The target is a zf-TFIIB domain-containing protein from Enterobacteriaceae, and the binder is a 67-residue minibinder.

Target sequence: MNEETKAHLHSQLVKLGDMIGDGLHLEPGGKWISSEYRKIARALGYSAPRKSHKRNPEGIKEIDRLMAQRVAEEECPSCKALLLEQTRSGSMTAACTRCGGRYKLLRRARVAAK
Starting binder sequence: GPPEEEEFVLSSHWDPRTRELTLIVRRRGDPPRELVLRIRAESPAEARALEREAYNNFPELAQALLQ

Structure prediction before any mutation:
Amino acid sequence: MNEETKAHLHSQLVKLGDMIGDGLHLEPGGKWISSEYRKIARALGYSAPRKSHKRNPEGIKEIDRLMAQRVAEEECPSCKALLLEQTRSGSMTAACTRCGGRYKLLRRARVAAK
Amino acid sequence: GPPEEEEFVLSSHWDPRTRELTLIVRRRGDPPRELVLRIRAESPAEARALEREAYNNFPELAQALLQ
Repeated sequence: MNEETKAHLHSQLVKLGDMIGDGLHLEPGGKWISSEYRKIARALGYSAPRKSHKRNPEGIKEIDRLMAQRVAEEECPSCKALLLEQTRSGSMTAACTRCGGRYKLLRRARVAAK
Repeated sequence: GPPEEEEFVLSSHWDPRTRELTLIVRRRGDPPRELVLRIRAESPAEARALEREAYNNFPELAQALLQ
């Protein structure tokens, strides 16, 4: 398998994994997401872990609220532009509209200055 | 007086071609500071586990960067 094909499959695996982490495979008509993930993981030589994880609507709304605040305040880690946008409802991933970089916005912390 | 707290943010990106997880710790402010950690993660599952570990330990990481 050539490197271009591997890179394409890895990109698809990340997208499908994000959808599974967001619980989309549990929505009506979403079973194909889990099936494709396992197929691609197997083609790349990985054991595909089972994800049986439901996202409730209140949790999705809270993520969307927090991400709206985060993307309004945070610069792209690569190009430093204030141009991040949440990639989809329920996702902690943002994409920069200038450079196309994709980043999970994992956490904030406030720490006492010394 | 000056603010007593500084805000840090944690973000990540996993590159499936290089199998490298990039963790970015950034202190907001002027001048901004950042630490970039590059860690090998052979699979999406391993990358997620490393991200979870960084999430859980982030206050300690941010405190260390103030030093």

All structures and all effects on binding described here are computed by a structure prediction model; none has been measured in a laboratory.

The Gln63→Arg + Leu66→Gln variant's affinity probably rises above that of the baseline, which at this point is the starting design. Both positions sit on the binder's C-terminal helix, facing the end of the target's last strand. Gln63 makes only weak contact with the target's Val111 and Ala112, while Leu66 rests on Val111. After the changes, Arg63 lies against Val111, and Gln66 keeps that contact while its side chain also hydrogen-bonds to the backbone of Ala112. A plausible reason is that Gln66 adds a polar contact that Leu cannot make, though the two changes are not tested apart. Both carry forward into the new baseline.

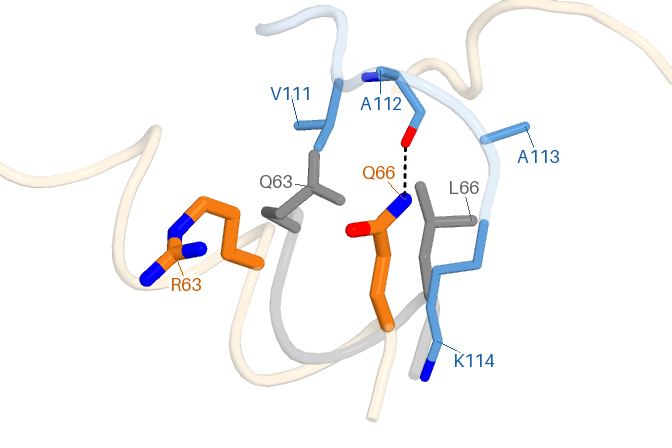
Gln63→Arg and Leu66→Gln near the target's Val111, Ala112, Ala113 and Lys114, with the old side chains in gray, the new ones in orange and the target's residues in blue. Throughout, dashed lines are the polar contacts of just the one model drawn; only those that persist from model to model count as bonds in the text.

The model estimates that Glu51→Arg + Pro59→Lys greatly diminishes binding. Both residues are on the binder's helix. In the baseline, Glu51 forms a salt bridge with the target's Lys104 and also touches Leu106, while Pro59 lies against the target's Arg107. The model finds no reliable placement for the variant, so its new contacts can't be read. Charge offers a likely explanation: each change puts a positive side chain where the target is already positive, and the first also removes the partner of Lys104. The baseline stays as it was.

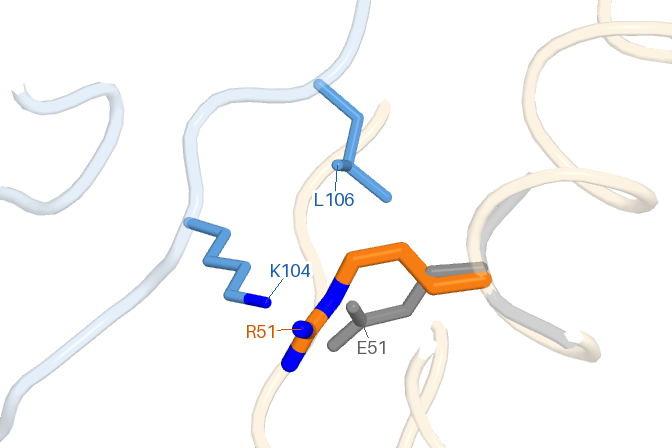
Glu51→Arg near the target's Lys104 and Leu106, with the variant laid onto the earlier design's pose.

Put simply, Ser11→Met + His13→Arg is predicted to make this binder stick to the target much more tightly. These residues sit on the binder's first strand, which pairs with the target's last strand. Ser11 touches only the target's Leu105; Met11 reaches Leu105, Pro77 and Glu74. His13 hydrogen-bonds to the backbone of Arg102 and lies on Tyr103; Arg13 gives up the hydrogen bond but stays on Tyr103. Elsewhere, the binder's Arg26 now pairs with Glu74 instead of Glu75 and hydrogen-bonds to the backbone of Glu75, and Arg28 hydrogen-bonds to the backbone of Glu73. The larger, nonpolar Met probably covers more of the surface around Pro77 and Leu105, but Arg13 may contribute too. Both changes join the baseline.

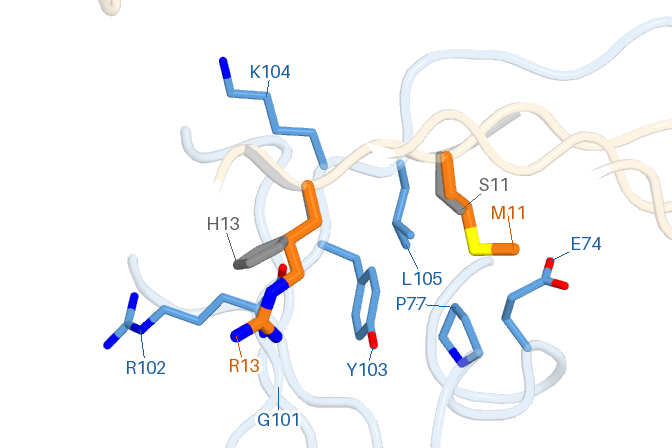
Ser11→Met and His13→Arg near the target's Glu74, Pro77, Gly101, Arg102, Tyr103, Lys104 and Leu105, with the old binder laid onto the new pose.

Seemingly, the Asp15→Asn + Arg28→Tyr variant's affinity for the target is far lower than the baseline's. Asp15, on the first strand, has no steady contact with the target before or after. Arg28, in a loop, faces the target's acidic stretch: it pairs with Glu74 and lies on Glu73, with a hydrogen bond to that residue's backbone. Tyr28 makes only weak contact with Glu73, Glu74 and Glu75, and the binder's Arg26 also loses its salt bridge with Glu74. Losing these charge pairs probably hurts, but the share owed to Asn15 is unknown. Neither change is kept.

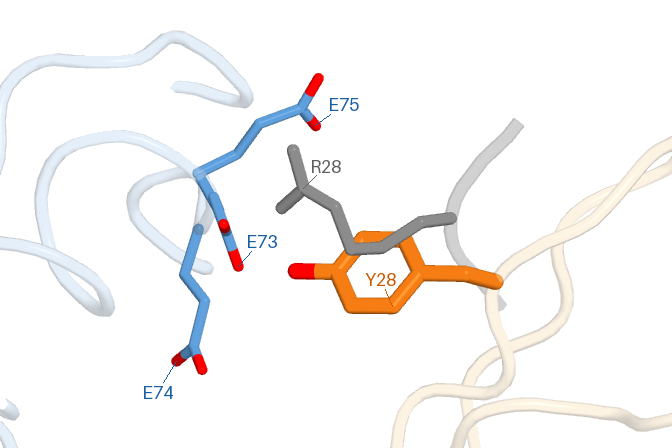
Arg28→Tyr near the target's Glu73, Glu74 and Glu75.

Against the target, the Arg28→Tyr + Asn57→Leu variant is predicted to perform worse than the baseline. Asn57 is on the helix and has no steady contact with the target, and neither does Leu57. This time the binder shifts, and Tyr28 lies against Glu74 and Glu75, with a hydrogen bond to the backbone of Glu75. Arg26 pairs with Glu75 rather than Glu74. Tyr28 is therefore well engaged here, yet the loss remains, and the contacts don't settle whether it comes from the missing Arg28, from Leu57 or from the shift. The baseline is unchanged.

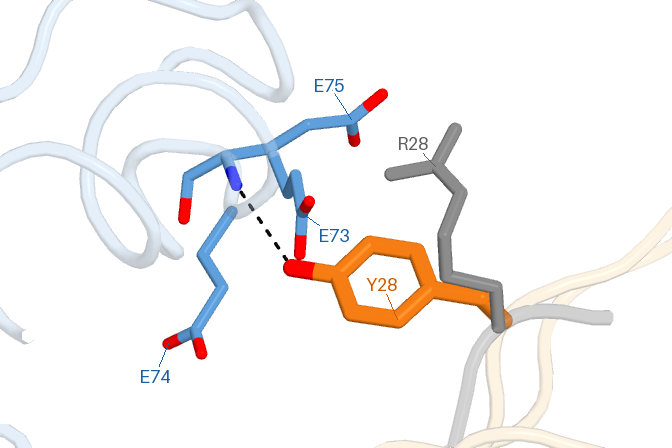
Arg28→Tyr near the target's Glu73, Glu74 and Glu75, here in the variant that also carries Asn57→Leu.

Model output for Glu20→Gln + Arg28→Tyr: severely impaired binding to the target. Position 20, on the second strand, has no steady contact with the target as either Glu or Gln. Tyr28 keeps only its contact with Glu74, without the hydrogen bond or salt bridge of Arg28. Two helix contacts also fade, Pro59 with Arg107 and Gln66 with Lys114. An uncharged Tyr can't replace the charge pair with Glu74, which may explain part of the drop; the effect of Gln20 can't be separated. The baseline holds.

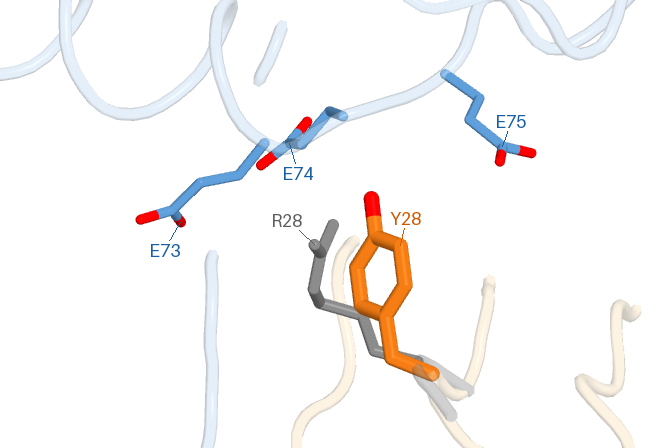
Arg28→Tyr near the target's Glu73, Glu74 and Glu75, in the variant with Glu20→Gln and with the old binder laid onto the new pose.

The Glu7→Arg + Arg40→Ser variant's affinity probably sinks below the baseline's. Glu7 is on the first strand, where it pairs with the target's Arg108, touches Arg110 and has Glu73 nearby as a like charge. Arg7 reverses the arrangement: it pairs with Glu73 but gives up Arg108 and still lies against Arg110. Position 40, on the third strand, has no steady contact either way. The likely cost is a positive side chain among the target's arginines, which the new pair with Glu73 does not appear to repay. The baseline remains in place.

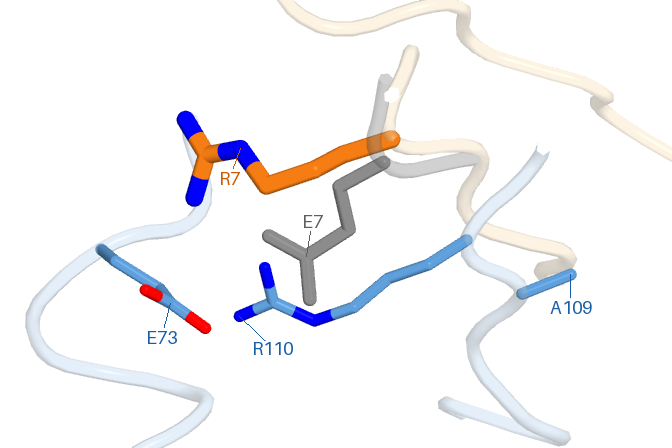
Glu7→Arg near the target's Glu73, Ala109 and Arg110, with the old binder laid onto the new pose.

The model estimates that Arg28→Val + Glu46→Leu strongly diminishes binding. Val28 has no steady contact with the target, so everything Arg28 does at Glu73 and Glu74 disappears, and Arg26 loses its salt bridge with Glu74 as well. Position 46, on the helix, has no steady contact before or after. Val is short and nonpolar, with nothing to offer an acidic patch, which probably accounts for much of the loss, though Leu46 may add to it. Neither change carries forward.

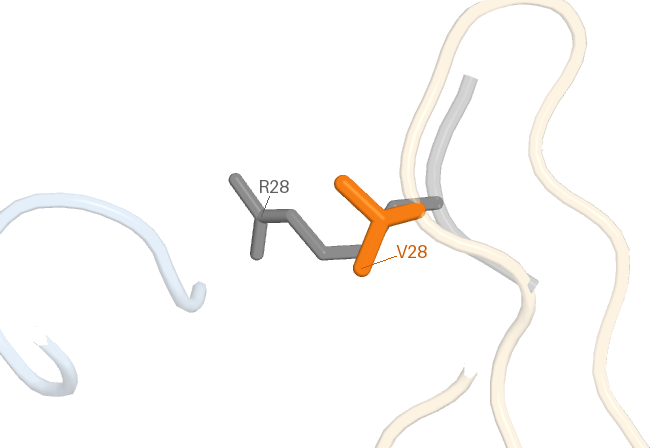
Arg28→Val, with the old binder laid onto the new pose and no target residue close enough to be drawn.

Put simply, Glu6→Asp + Arg26→Tyr is predicted to make this binder stick to the target much less tightly. Glu6 is on the first strand, where its backbone hydrogen-bonds with that of the target's Val111 and its side chain touches Ala113. Asp6 keeps the backbone bond but loses the Ala113 contact. Arg26, on the second strand, pairs with Glu74 and hydrogen-bonds to the backbone of Glu75, despite having Lys80 close by. Tyr26 has no steady contact at all. The lost positive charge beside two glutamates is a likely cause, with the shorter Asp6 as a possible contributor. The baseline stands.

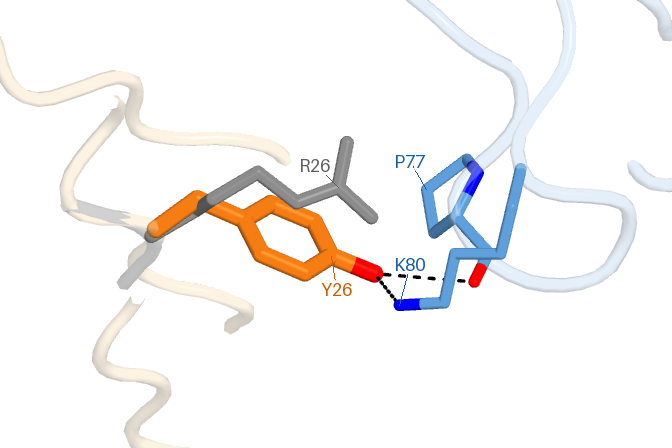
Arg26→Tyr near the target's Pro77 and Lys80, with the old binder laid onto the new pose.

Seemingly, the Met11→Tyr + Arg52→Gln variant's affinity for the target is far lower than the baseline's. Tyr11 is not short of contacts: it hydrogen-bonds to Glu74 and lies against Pro77, Tyr103 and Leu105. Position 52, on the helix, has no steady contact with either residue. The binder shifts, however, and nearby contacts break, including Val9 with Glu74 and Ile24 with Pro77, while Arg26 moves its salt bridge from Glu74 to Glu75. The bulkier Tyr may fit only by disturbing its neighbors, though Gln52 can't be ruled out as a factor. Met11 and Arg52 stay.

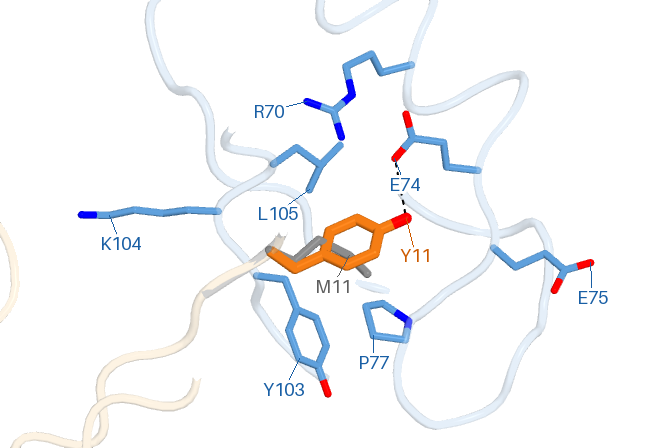
Met11→Tyr near the target's Arg70, Glu74, Glu75, Pro77, Tyr103, Lys104 and Leu105, with the old binder laid onto the new pose.

Against the target, the Val9→Asn + Arg13→Ile variant is predicted to perform far worse than the baseline. Both positions are on the first strand. Val9 lies against the target's Glu74 and Arg108; Asn9 gains a hydrogen bond to Glu74 but loses Arg108. Ile13 still touches Tyr103, as Arg13 does. Meanwhile Arg28 loses its salt bridge with Glu74 and its hydrogen bond to the backbone of Glu73. One possibility is that Asn9 competes with Arg28 for Glu74, but the contacts don't show which change matters more. The baseline is kept.

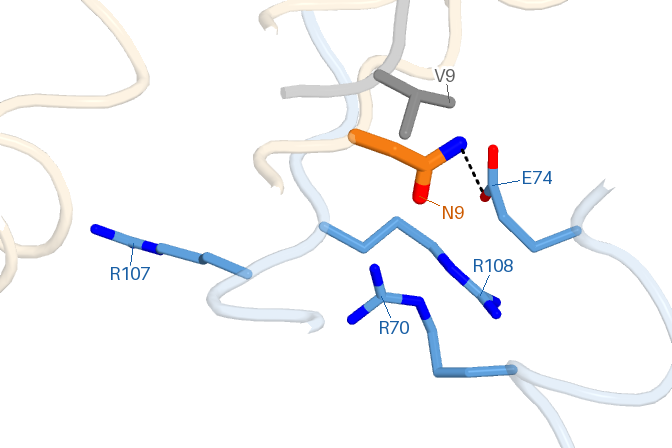
Val9→Asn near the target's Arg70, Glu74, Arg107 and Arg108.

Model output for Met11→Ala + Leu50→Ile: impaired binding to the target. Ala11 makes only faint contact with the residues around Pro77 and Leu105, where Met11 is well seated. Position 50, on the helix, has no steady contact before or after. Arg26 and Arg28 both lose their salt bridges with Glu74. Ala is probably too small to fill the space Met11 occupies, although Ile50 may have some effect through the binder's own fold. The baseline doesn't change.

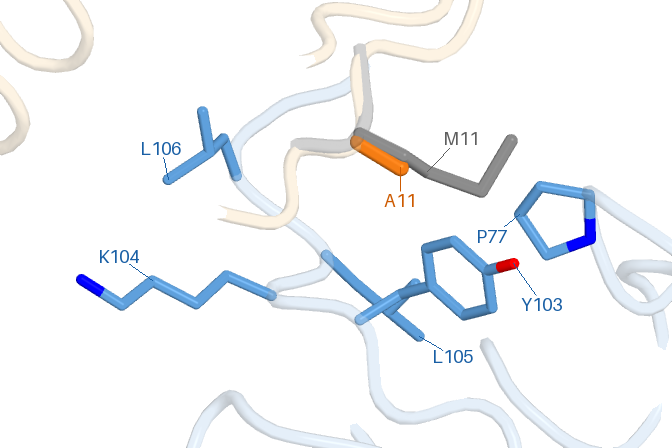
Met11→Ala near the target's Pro77, Tyr103, Lys104, Leu105 and Leu106, with the old binder laid onto the new pose.

The Glu6→Pro + Phe58→Trp variant's affinity probably sinks below the baseline's. Pro6 keeps the backbone hydrogen bond with Val111 but not the contact with Ala113. On the helix, Phe58 lies across the target's Arg107, Arg108 and Ala109, whereas Trp58 touches Arg107 and Val111. The binder shifts: Glu5 and Ala62 gain contacts, while Glu4 loses its backbone bond with Ala113, and Pro59 and Gln66 lose theirs with Arg107 and Val111. The larger Trp may push the helix out of place, but Pro6 could equally disturb the strand. Neither change is adopted.

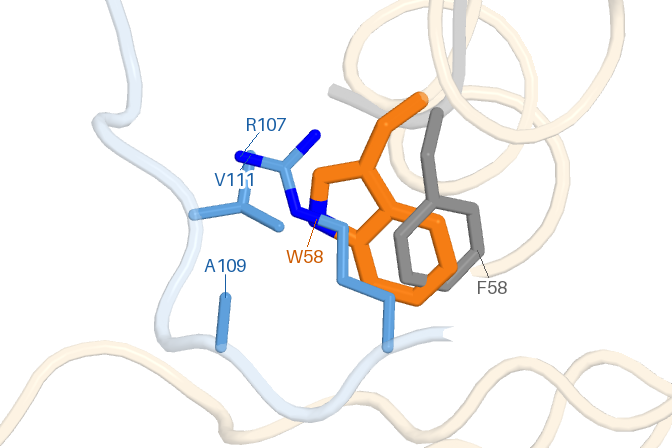
Phe58→Trp near the target's Arg107, Ala109 and Val111, with the old binder laid onto the new pose.

The model estimates that Glu4→Gln + Glu46→Ile leaves binding about the same. Position 4 is in the loop before the first strand and hydrogen-bonds to the target's Ala113 backbone to backbone, which Gln4 does just as Glu4 does. Position 46 has no steady contact either way. Only Gln66's contact with Lys114 fades. Since the bond at position 4 doesn't involve the side chain, swapping that side chain probably matters little. With no predicted gain, the baseline is retained.

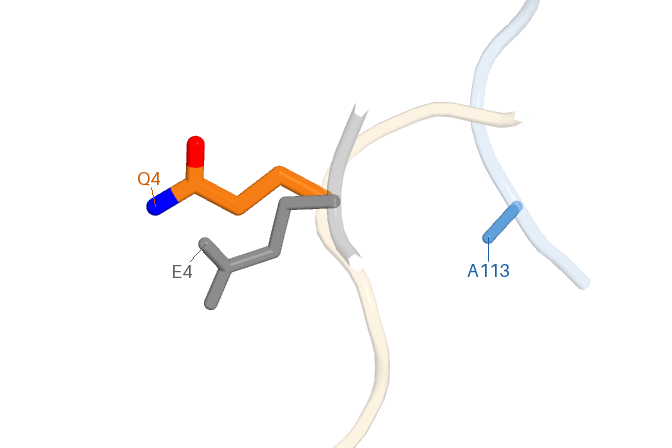
Glu4→Gln near the target's Ala113.

Put simply, Met11→Lys + Pro59→Tyr is predicted to make this binder stick to the target much less tightly. Met11 sits by Glu74, Pro77 and Leu105, and Pro59 lies against Arg107. The model gives no reliable placement for the variant, so what Lys11 and Tyr59 would touch is unknown. A charged Lys is probably a poor substitute for Met beside Pro77 and Leu105, even with Glu74 near, but Tyr59 may share the blame. The baseline is untouched.

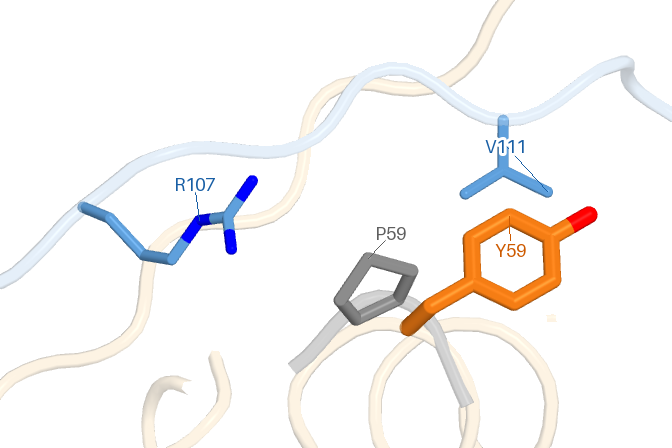
Pro59→Tyr near the target's Arg107 and Val111, with the variant laid onto the earlier design's pose.

Seemingly, the Arg28→Tyr + Gly29→Thr variant's affinity for the target is higher than the baseline's. Tyr28 hydrogen-bonds to Glu75, replacing Arg28's contacts with Glu73 and Glu74, and Arg26 pairs with Glu75 instead of Glu74. Thr29, next door in the loop, has no steady contact with the target, and neither does Gly29. Some contacts disappear, including Glu6 with Ala113 and Gln66 with Lys114. Thr is less flexible than Gly, so it may steady the loop in a shape that suits Tyr28, but the contacts alone don't explain the gain. Both changes carry forward.

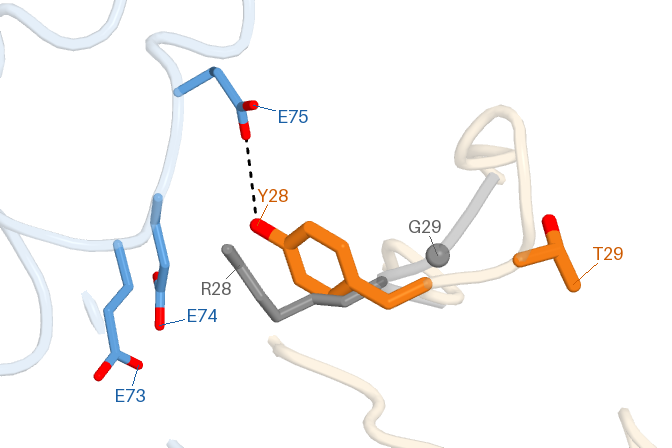
Arg28→Tyr and Gly29→Thr near the target's Glu73, Glu74 and Glu75, with the old binder laid onto the new pose.

This last variant is the overall best. It carries Ser11→Met, His13→Arg, Arg28→Tyr, Gly29→Thr, Gln63→Arg and Leu66→Gln, and is predicted to bind far better than the starting design, with a confidently modelled interface.

Final binder sequence: GPPEEEEFVLMSRWDPRTRELTLIVRRYTDPPRELVLRIRAESPAEARALEREAYNNFPELARALQQ

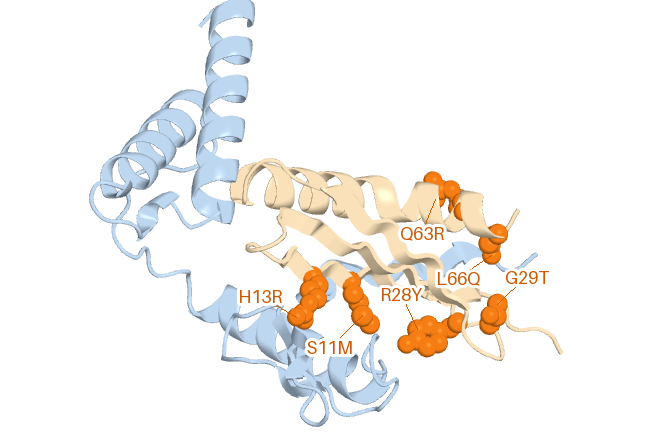
The whole final complex, with the target in pale blue, the binder in pale orange and the side chains that differ from the start as orange spheres.

For this target, the predictions favor a binder whose first strand pairs backbone to backbone with the target's last strand, from about Lys104 to Ala113, while a helix covers Leu106 to Ala112. Position 11 appears to want a mid-sized, nonpolar side chain against Pro77 and Leu105: Met does well, while variants with Ala, Tyr or Lys there all fall behind, each alongside a second change.

Charge should be matched residue by residue. The target's Glu73, Glu74 and Glu75 favor a positive Arg26, and the variant that replaces it with Tyr does badly. The target's arginines and lysines favor acids: Glu7 near Arg108 and Arg110, Glu51 at Lys104 and Glu34 at Lys80. Variants that put Arg at position 7 or 51 lose ground, though never as single changes.

Position 28 depends on its surroundings. Arg serves well there and Val looks poor, while Tyr is favored only together with Thr29; with three other partners it falls behind. On the helix, Phe58 and Pro59 are best left alone, and Arg63 with Gln66 suits Val111 and Ala112. Position 4 works mainly through its backbone, so its side chain looks free to vary.

The main things to avoid are positive charge beside the target's basic strand, side chains too small or too bulky at position 11, and the loss of Arg26. Because every variant combines two changes, these remain leanings of the model rather than settled rules for single residues.